Q: The target is an SRPBCC family protein from Hyphomonadaceae, possibly just one domain of it. Its sequence is: MAKEPKKIEEAGEAFLDESSKVQLLSHEFPFPRDAVWKALRDGDTWTKWLPITKVEWTSPEPFGVGTTRTVWIGKDVVEEVFFAWDEGHRMAFRFDRTTLPVKAFVEDYQLHETPGGCRLDWRFRGKAPFILGPIIHGQMKSSGRKGLPKLEAYIRDNPAKFGLS

The starting design, an 86-residue minibinder, is: SFFEDFIQAADADSLREVIAGALRHLVRNVPDDPEVAALLRAVERGEIKDIERLRRIKRELVRLGFESPGGPTPETLASFKRATLN

Computed backbone of the complex, before any changes:
């Protein structure tokens, strides 16, 4: 039978304050900030660069604090609640309900203009029993490290979709 | 399962990184176990090159994590070692 997602601990901004426990991936894109922002907002685009099978926004626009999104990773599901939203610059969310073996999880995406385009700073922190925490962190870091160049290529290959042509 | 679906097609360097992180945590839980410490060393030094063996070690670490939510027991640790040490 398909697993039902379970409510987990509500972590937020403070969960990211202890930098030694927070994972960071950064990537410089040769595109304006707004193009990358459109990619982060577009549900379908997530499936092109991460091992995500489906993304669905589950609350209406305009998006902001309290916005919800559901993400599918094969048979697993994550229901996300956004606690930070700065249009074009930052989105951050917690896992609210999930089938994953985590007790709490937070992700933070920030975009900064650079002379060559923009830089994404992607931070995340999870809490999980015993050695599952290190495993999940390592796997997400590996997947993100491989995925960010794929996201760059996808934006480059689809300029009209992201406002570049 | 989650880990099978989530972590398919990992390369050897990525597997070593994930495995080493998990083994460092395990070593802190069983600091007097020389076999676990030796496995960590072999992974950190890149001495385990066979990707199927790395995949097996990762799978067994995941299994150990699920079987031992409060930390390893003598039984779950012994099972892990039997499945991963060669």
């Amino acid at each position: 039978m398909a697993k039902e997602p379970k409510k987990i601990e509500e972590a937020g901004e403070a969960f990211l304050d202890e930098s030694s426990k927070v994972q960071l991936l950064s990537h410089e894109f040769p595109f304006p900030r707004d193009a990358v922002w459109k990619a982060l907002r577009d549900g379908d685009t997530w499936t092109k660069w991460l091992p995500i099978t489906k993304v669905e926004w589950t609350s209406p626009e305009p998006f902001g604090v309290g916005t919800t999104r559901t993400v599918w990773i094969g048979k697993d599901v994550v229901e996300e609640v956004f606690f930070a939203w700065d249009e074009g610059h930052r989105m951050a969310f917690r896992f609210d309900r999930t089938t994953l073996p985590v007790k709490a999880f937070v992700e933070d995406y920030q975009l900064h203009e650079t002379p060559g385009g923009c830089r994404l700073d992607w931070r995340f922190r999870g809490k999980a029993p015993f050695i599952l925490g290190p495993i999940i962190h390592g796997q997400m870091k590996s997947s993100g490290r491989k995925g960010l160049p794929k996201l760059e290529a996808y934006i480059r290959d689809n300029p009209a979709k992201f406002g570049l042509s | 399962s989650f880990f099978e679906d989530f972590i398919q097609a990992a390369d050897a360097d990525s597997l070593r990184e994930v495995i080493a992180g998990a083994l460092r945590h395990l070593v802190r839980n069983v600091p007097d176990d020389p076999e676990v410490a030796a496995l960590l060393r072999a992974v950190e030094r890149g001495e385990i090159k066979d990707i199927e063996r790395l995949r097996r070690i990762k799978r067994e670490l995941v299994r150990l994590g699920f079987e031992s939510p409060g930390g390893p027991t003598p039984e779950t640790l012994a099972s892990f070692k039997r499945a991963t040490l060669n």

Where do they meet?

A: Mainly along the target's helical stretch from I131 to K146, hydrophobic at one end and positively charged at the other, plus its loop residues L100, P101 and F130 and strand residue I73. The binder uses helices 1, 2 and 4 and nearby loops. Every structure and binding outcome here comes from prediction, not measurement.

Q: The starting design is the baseline. Its A22, in helix 2, rests against the target's I135. What does A22R do?

A: It is expected to hurt badly, and no reliable pose emerges. A long, charged side chain probably cannot fit this snug hydrophobic spot.

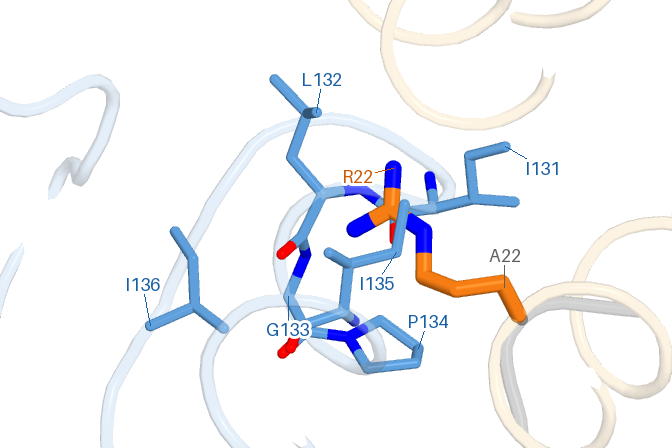
A22R overlaid on the baseline pose near target I131, P134 and I135, with the old side chain gray, the new one orange and target residues blue. The close-ups each come from a single predicted structure, whose polar contacts are dashed; the text counts only contacts that most of the models share.

Q: L64, in helix 4, packs against the target's F130 and I131. How does L64H fare?

A: This mutation is expected to hurt greatly, leaving the binder's placement uncertain. Polar histidine is probably a poor substitute for leucine against two greasy side chains.

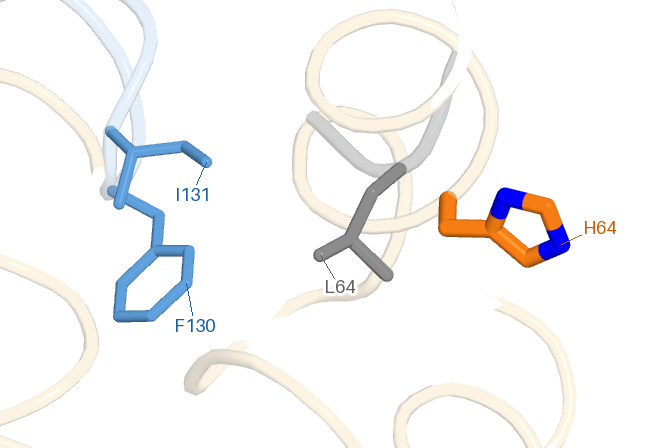
L64H beside target F130 and I131.

Q: And I7L, in helix 1, where isoleucine touches the target's Q139?

A: It is expected to make little difference. Leucine also reaches the target's I135 and I136, but these extra contacts bring no clear benefit. The baseline stays.

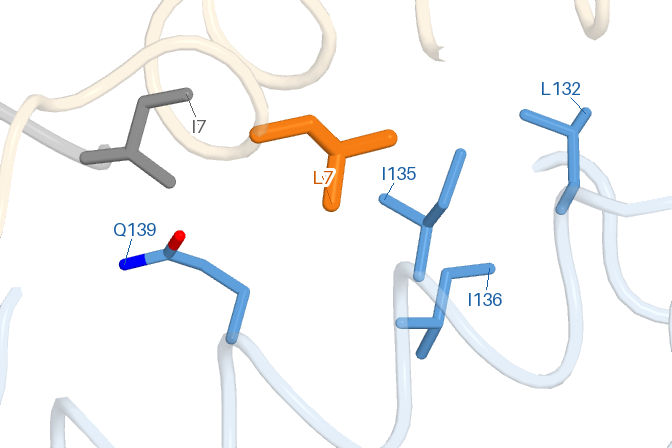
I7L with target L132, I135, I136 and Q139, the old binder overlaid on the new pose.

Q: In helix 4, L61 touches the target's I131, and L64 its F130 and I131. What about L61E with L64E?

A: The pair is expected to hurt severely. The binder sits differently, with E61 grazing the target's P101 and E64 finding no lasting partner. Burying carboxylates against a hydrophobic patch is likely too costly.

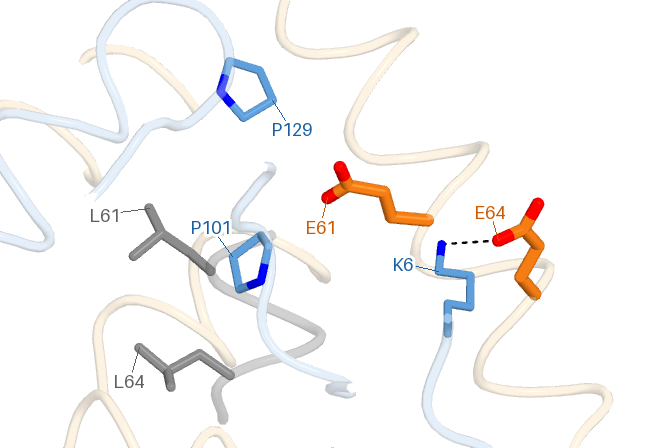
L61E and L64E near target K6, P101 and P129, the old binder overlaid on the new pose.

Q: Next come A22L, S68V and P69M. A22 meets the target's I135; in a binder loop, S68 lies against target F130, and P69 brushes P129 and F130.

A: Together they are expected to hurt a great deal, with no dependable pose. Leucine may crowd position 22, though the loop mutations could also be responsible.

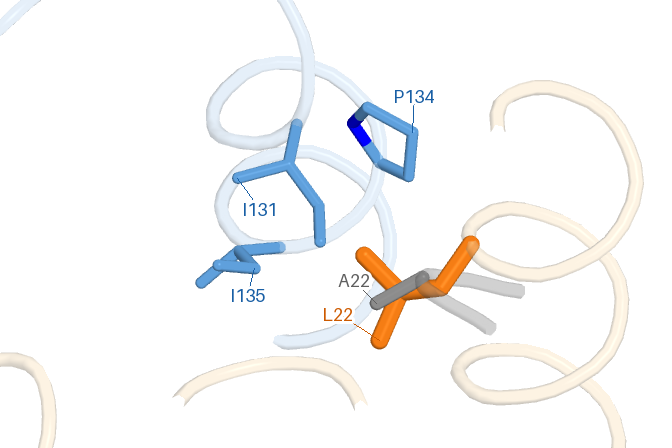
A22L beside target I131, P134 and I135.

Q: Loop residue D11 forms a salt bridge with the target's K146, and F66, in helix 4, contacts its P101 and L132. What of D11E with F66W?

A: This design is expected to hurt binding sharply. E11 loses the bridge, W66 retains only P101, and the binder's F3 leaves the target's I136. Both replacements preserve the chemistry but add size, so geometry may be the problem at either position.

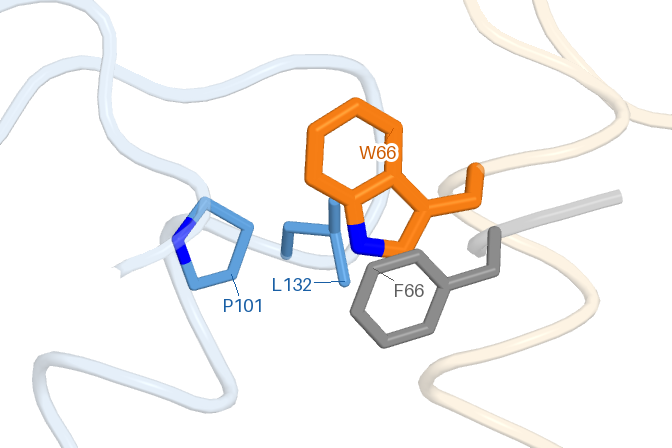
F66W with target P101 and L132.

Q: What about F3Y, G65M and P69M? F3, in helix 1, packs against the target's P101, I135 and I136. G65, in helix 4, skims its F130, I131 and L132, and P69 its P129 and F130.

A: They are expected to hurt heavily, and the complex has no trustworthy pose. A buried hydroxyl, crowding where glycine was, or a loosened loop could each contribute.

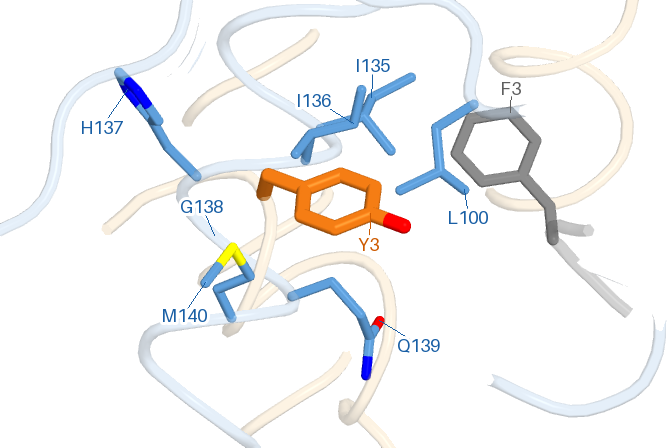
F3Y overlaid on the baseline pose near target L100, I135, I136, Q139 and M140.

Q: D13, in helix 2, has no steady contact with the target. What does D13E do?

A: It is expected to help, and this design becomes the baseline. E13 has no steady partner either, so contacts don't explain the gain. Glutamate generally suits helices better than aspartate, which may matter.

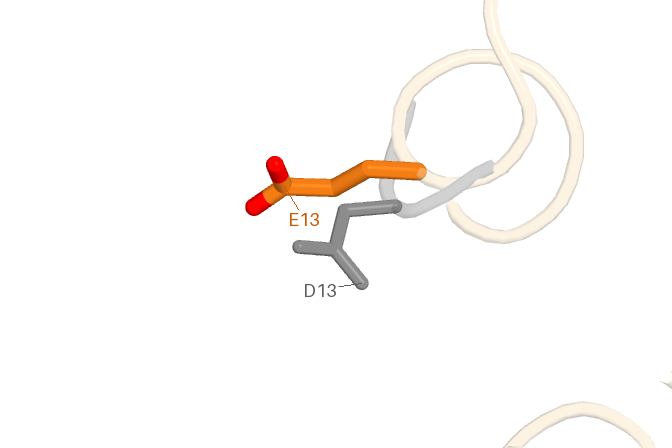
D13E, with no target residue close enough to draw.

Q: In this baseline, F2 of helix 1 touches the target's I73, L100 and Q139, and its backbone hydrogen-bonds to D76. How about F2Y?

A: The expected effect is neutral, so it isn't kept. Tyrosine moves to the target's A2, K3, K75 and T99, hydrogen-bonding to the K3 backbone, while binder F3 picks up target L100. The new contacts may simply offset the old.

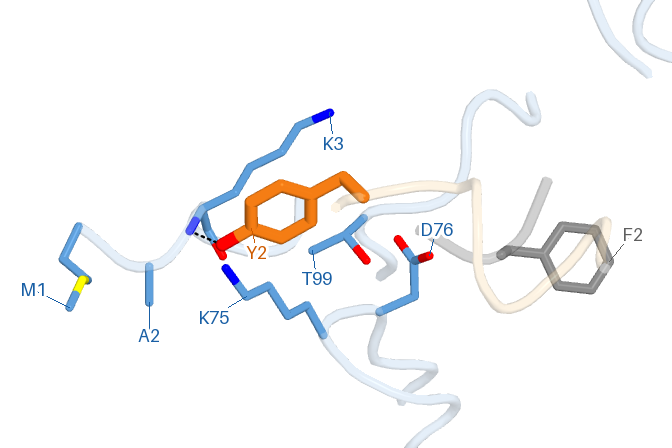
F2Y near target A2, K3, K75, D76 and T99, the old binder overlaid on the new pose.

Q: Back at A22, against the target's I135, what happens with A22G?

A: It is expected to hurt. Glycine only skims the target's I131, P134 and I135. Removing the methyl probably leaves a gap and makes helix 2 less stable.

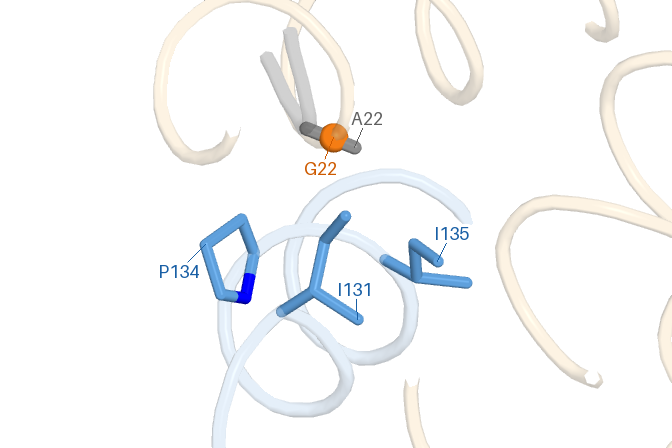
A22G with target I131, P134 and I135.

Q: Now I7A, N29E and E47L. N29, in helix 2, touches the target's F130, while I7 and loop residue E47 have no steady contact in this baseline.

A: The combination is expected to help, and all three carry forward. A7 grazes the target's Q139, E29 stays on F130, and L47 has no lasting contact. Binder F2 gains target I136 and M140, plus a backbone hydrogen bond to Q139. Perhaps alanine lets helix 1 settle closer, but no mutation can be credited alone.

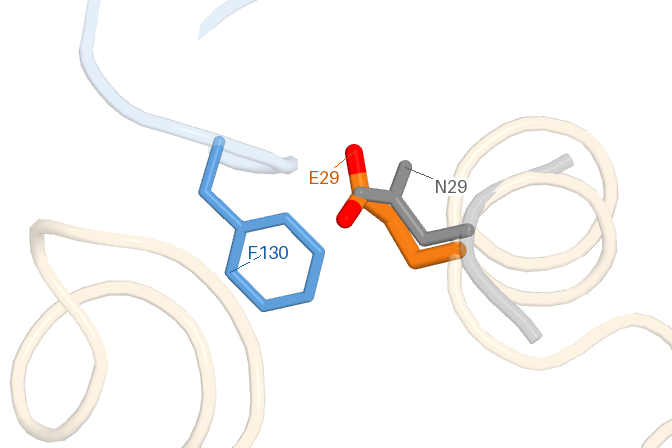
N29E beside target F130.

Q: F2 now packs against the target's I73, L100, I136, Q139 and M140, and L61 against its I131. What do F2L and L61F do?

A: They are expected to hurt considerably. L2 keeps I73, L100 and the backbone bond to D76 but loses the target's helix. F61 adds target I135, while binder A22 slips off that residue and L64 off target I131. Lost reach at 2 and crowding at 61 are both plausible causes.

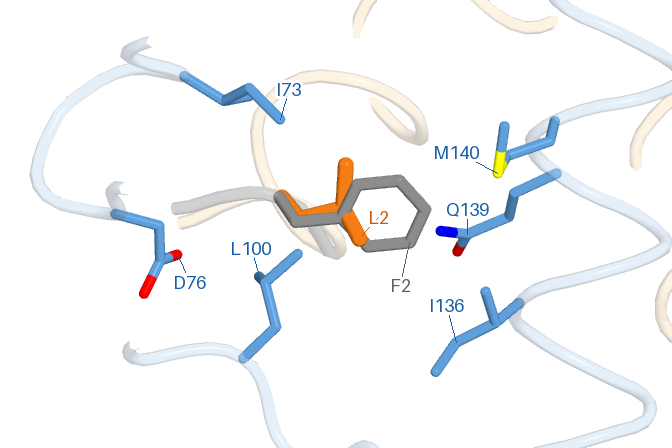
F2L with target I73, D76, L100, I136, Q139 and M140.

Q: What about F3L with F6M in helix 1? F3 contacts the target's P101, L132, I135 and I136; F6 contacts its P51, I73 and S143.

A: This pair is expected to hurt. L3 only brushes its partners, M6 touches the target's P51 and Q139, and binder F2 loses target I136 and M140. The rings likely fill this surface better than slimmer side chains.

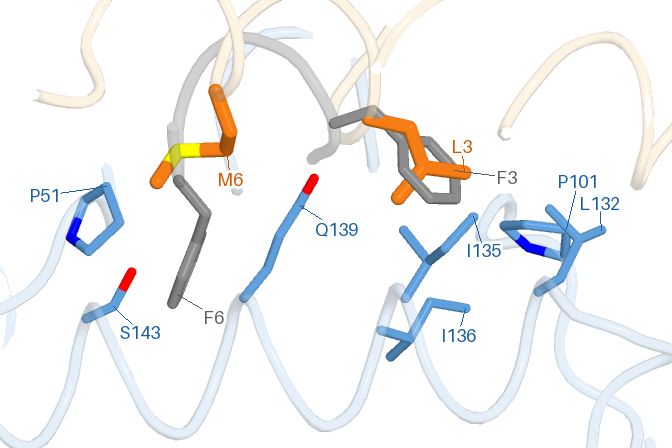
F3L and F6M with target P51, P101, L132, I135, I136, Q139 and S143.

Q: And L61M alone, replacing the leucine against the target's I131?

A: It is expected to hurt badly, with no convincing pose. Methionine is hydrophobic too, so leucine's branched shape probably matters, either for meeting the target or for holding the binder's helices together.

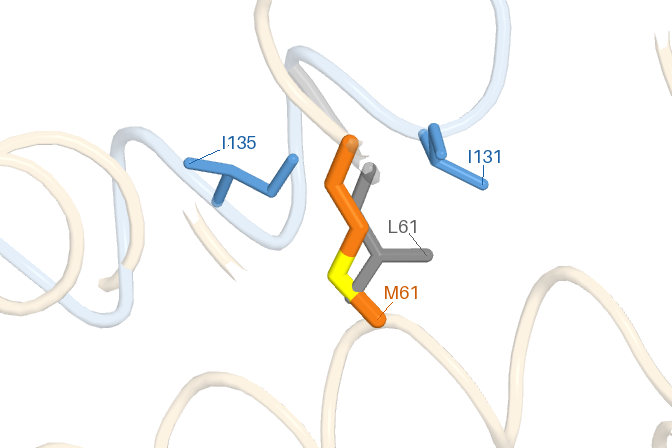
L61M overlaid on the baseline pose beside target I131 and I135.

Q: In helix 2, E17 forms a salt bridge with the target's R145, and G21 grazes its P134. How do E17Q and G21F fare?

A: Together they are expected to hurt. Q17 hardly reaches R145. F21 packs against P134, but binder H25 loses target F130 and I131. The missing charge, the intruding ring or both may be responsible.

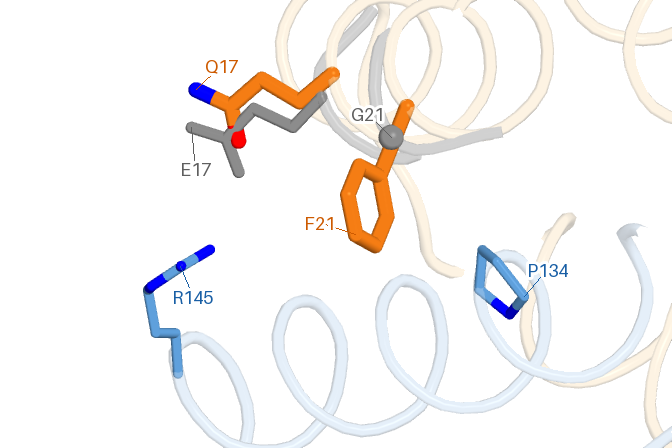
E17Q and G21F with target R145 and P134.

Q: Q8, in helix 1, has no steady partner, and K58, in helix 4, hydrogen-bonds to the target's Q139. What about Q8R with K58L?

A: They are expected to help, giving a new baseline. R8 has no lasting contact, L58 lightly touches the target's I135 and Q139, and binder F6 trades target P51 and I73 for S142. Leucine may suit the hydrophobic edge better than lysine, but the contacts don't clearly explain the gain or separate the two mutations.

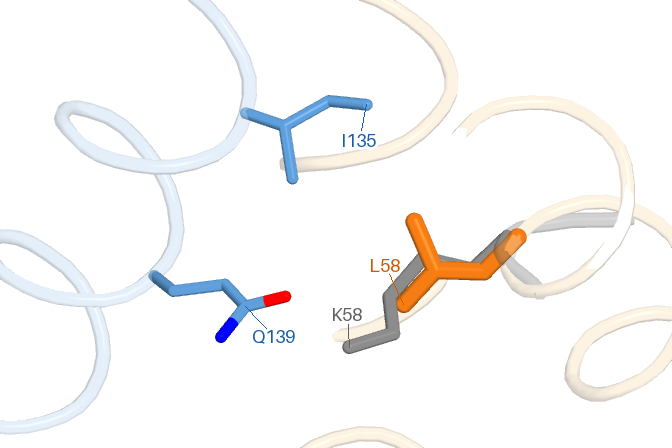
K58L beside target I135 and Q139.

Q: What does A22V do, where alanine still meets the target's I135?

A: It is expected to change little, and alanine stays. Valine adds the target's I131 and P134, but binder V18 loses target I135, H25 loses F130, and S14 loses its hydrogen bond to S142. Valine seems to fit at its neighbours' expense.

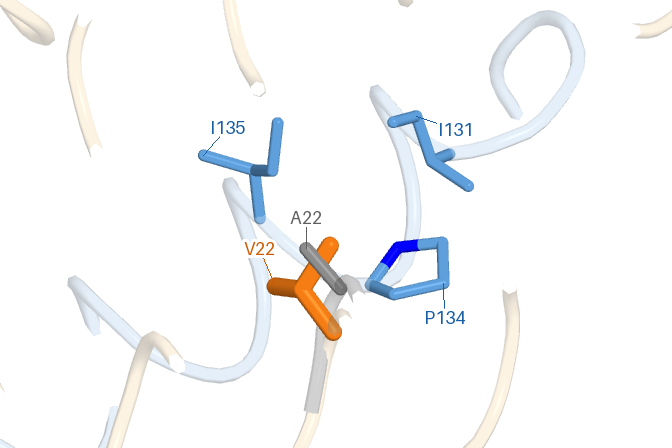
A22V with target I131, P134 and I135.

Q: Consider V18T, H25Y and L26R in helix 2. V18 touches the target's I135, G138 and Q139, H25 its F130, I131 and P134, and L26 its F130.

A: The set is expected to hurt. T18 loses Q139, Y25 and R26 keep the same partners, and binder E29 leaves target F130. Added polarity at 18 and 26 may suit this hydrophobic face poorly, though tyrosine's bulk could contribute.

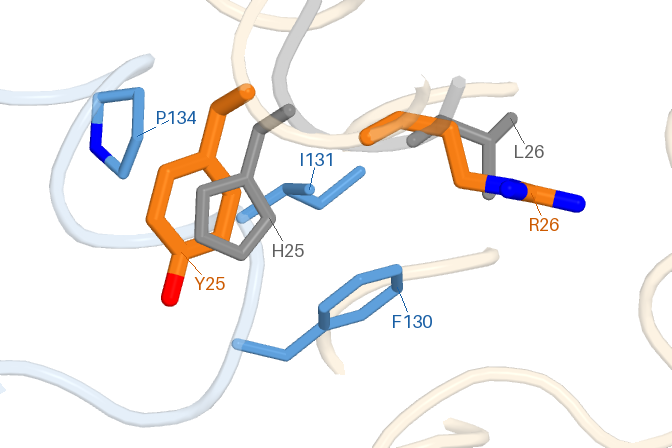
H25Y and L26R with target F130, I131 and P134.

Q: Which design is best overall?

A: The one carrying I7A, Q8R, D13E, N29E, E47L and K58L. It has a confidently modelled interface and is predicted to bind far better than the start. Its sequence is: SFFEDFARAADAESLREVIAGALRHLVREVPDDPEVAALLRAVERGLIKDIERLRRILRELVRLGFESPGGPTPETLASFKRATLN

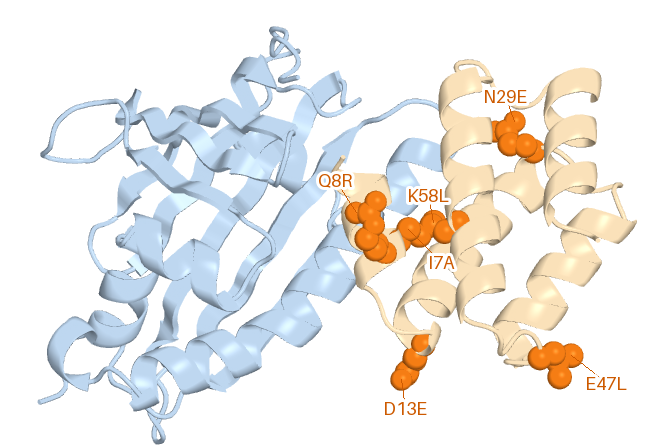
The final complex, with the target pale blue, the binder pale orange and side chains that differ from the start as orange spheres.

Q: What does this target want from a binder?

A: The predictions favor closely fitted hydrophobic side chains around the target's F130, I131, I135 and I136. On the binder, that means leucine at 61 and 64, alanine or valine at 22, and aromatic rings at 2, 3, 6 and 66, supported by V18, H25, L26 and V62. At the polar end, they favor keeping binder D11 and E17 opposite the target's K146 and R145, and binder S14 by target S142. The evidence for 3, 6, 11, 17, 18, 25, 26 and 66 comes only from combined mutations, and 14 and 62 are never varied.

They disfavor charged or polar residues in the hydrophobic core, glycine or long side chains at 22, and even methionine at 61. The predicted gains come from designs that preserve this core and change its edges or positions away from the target.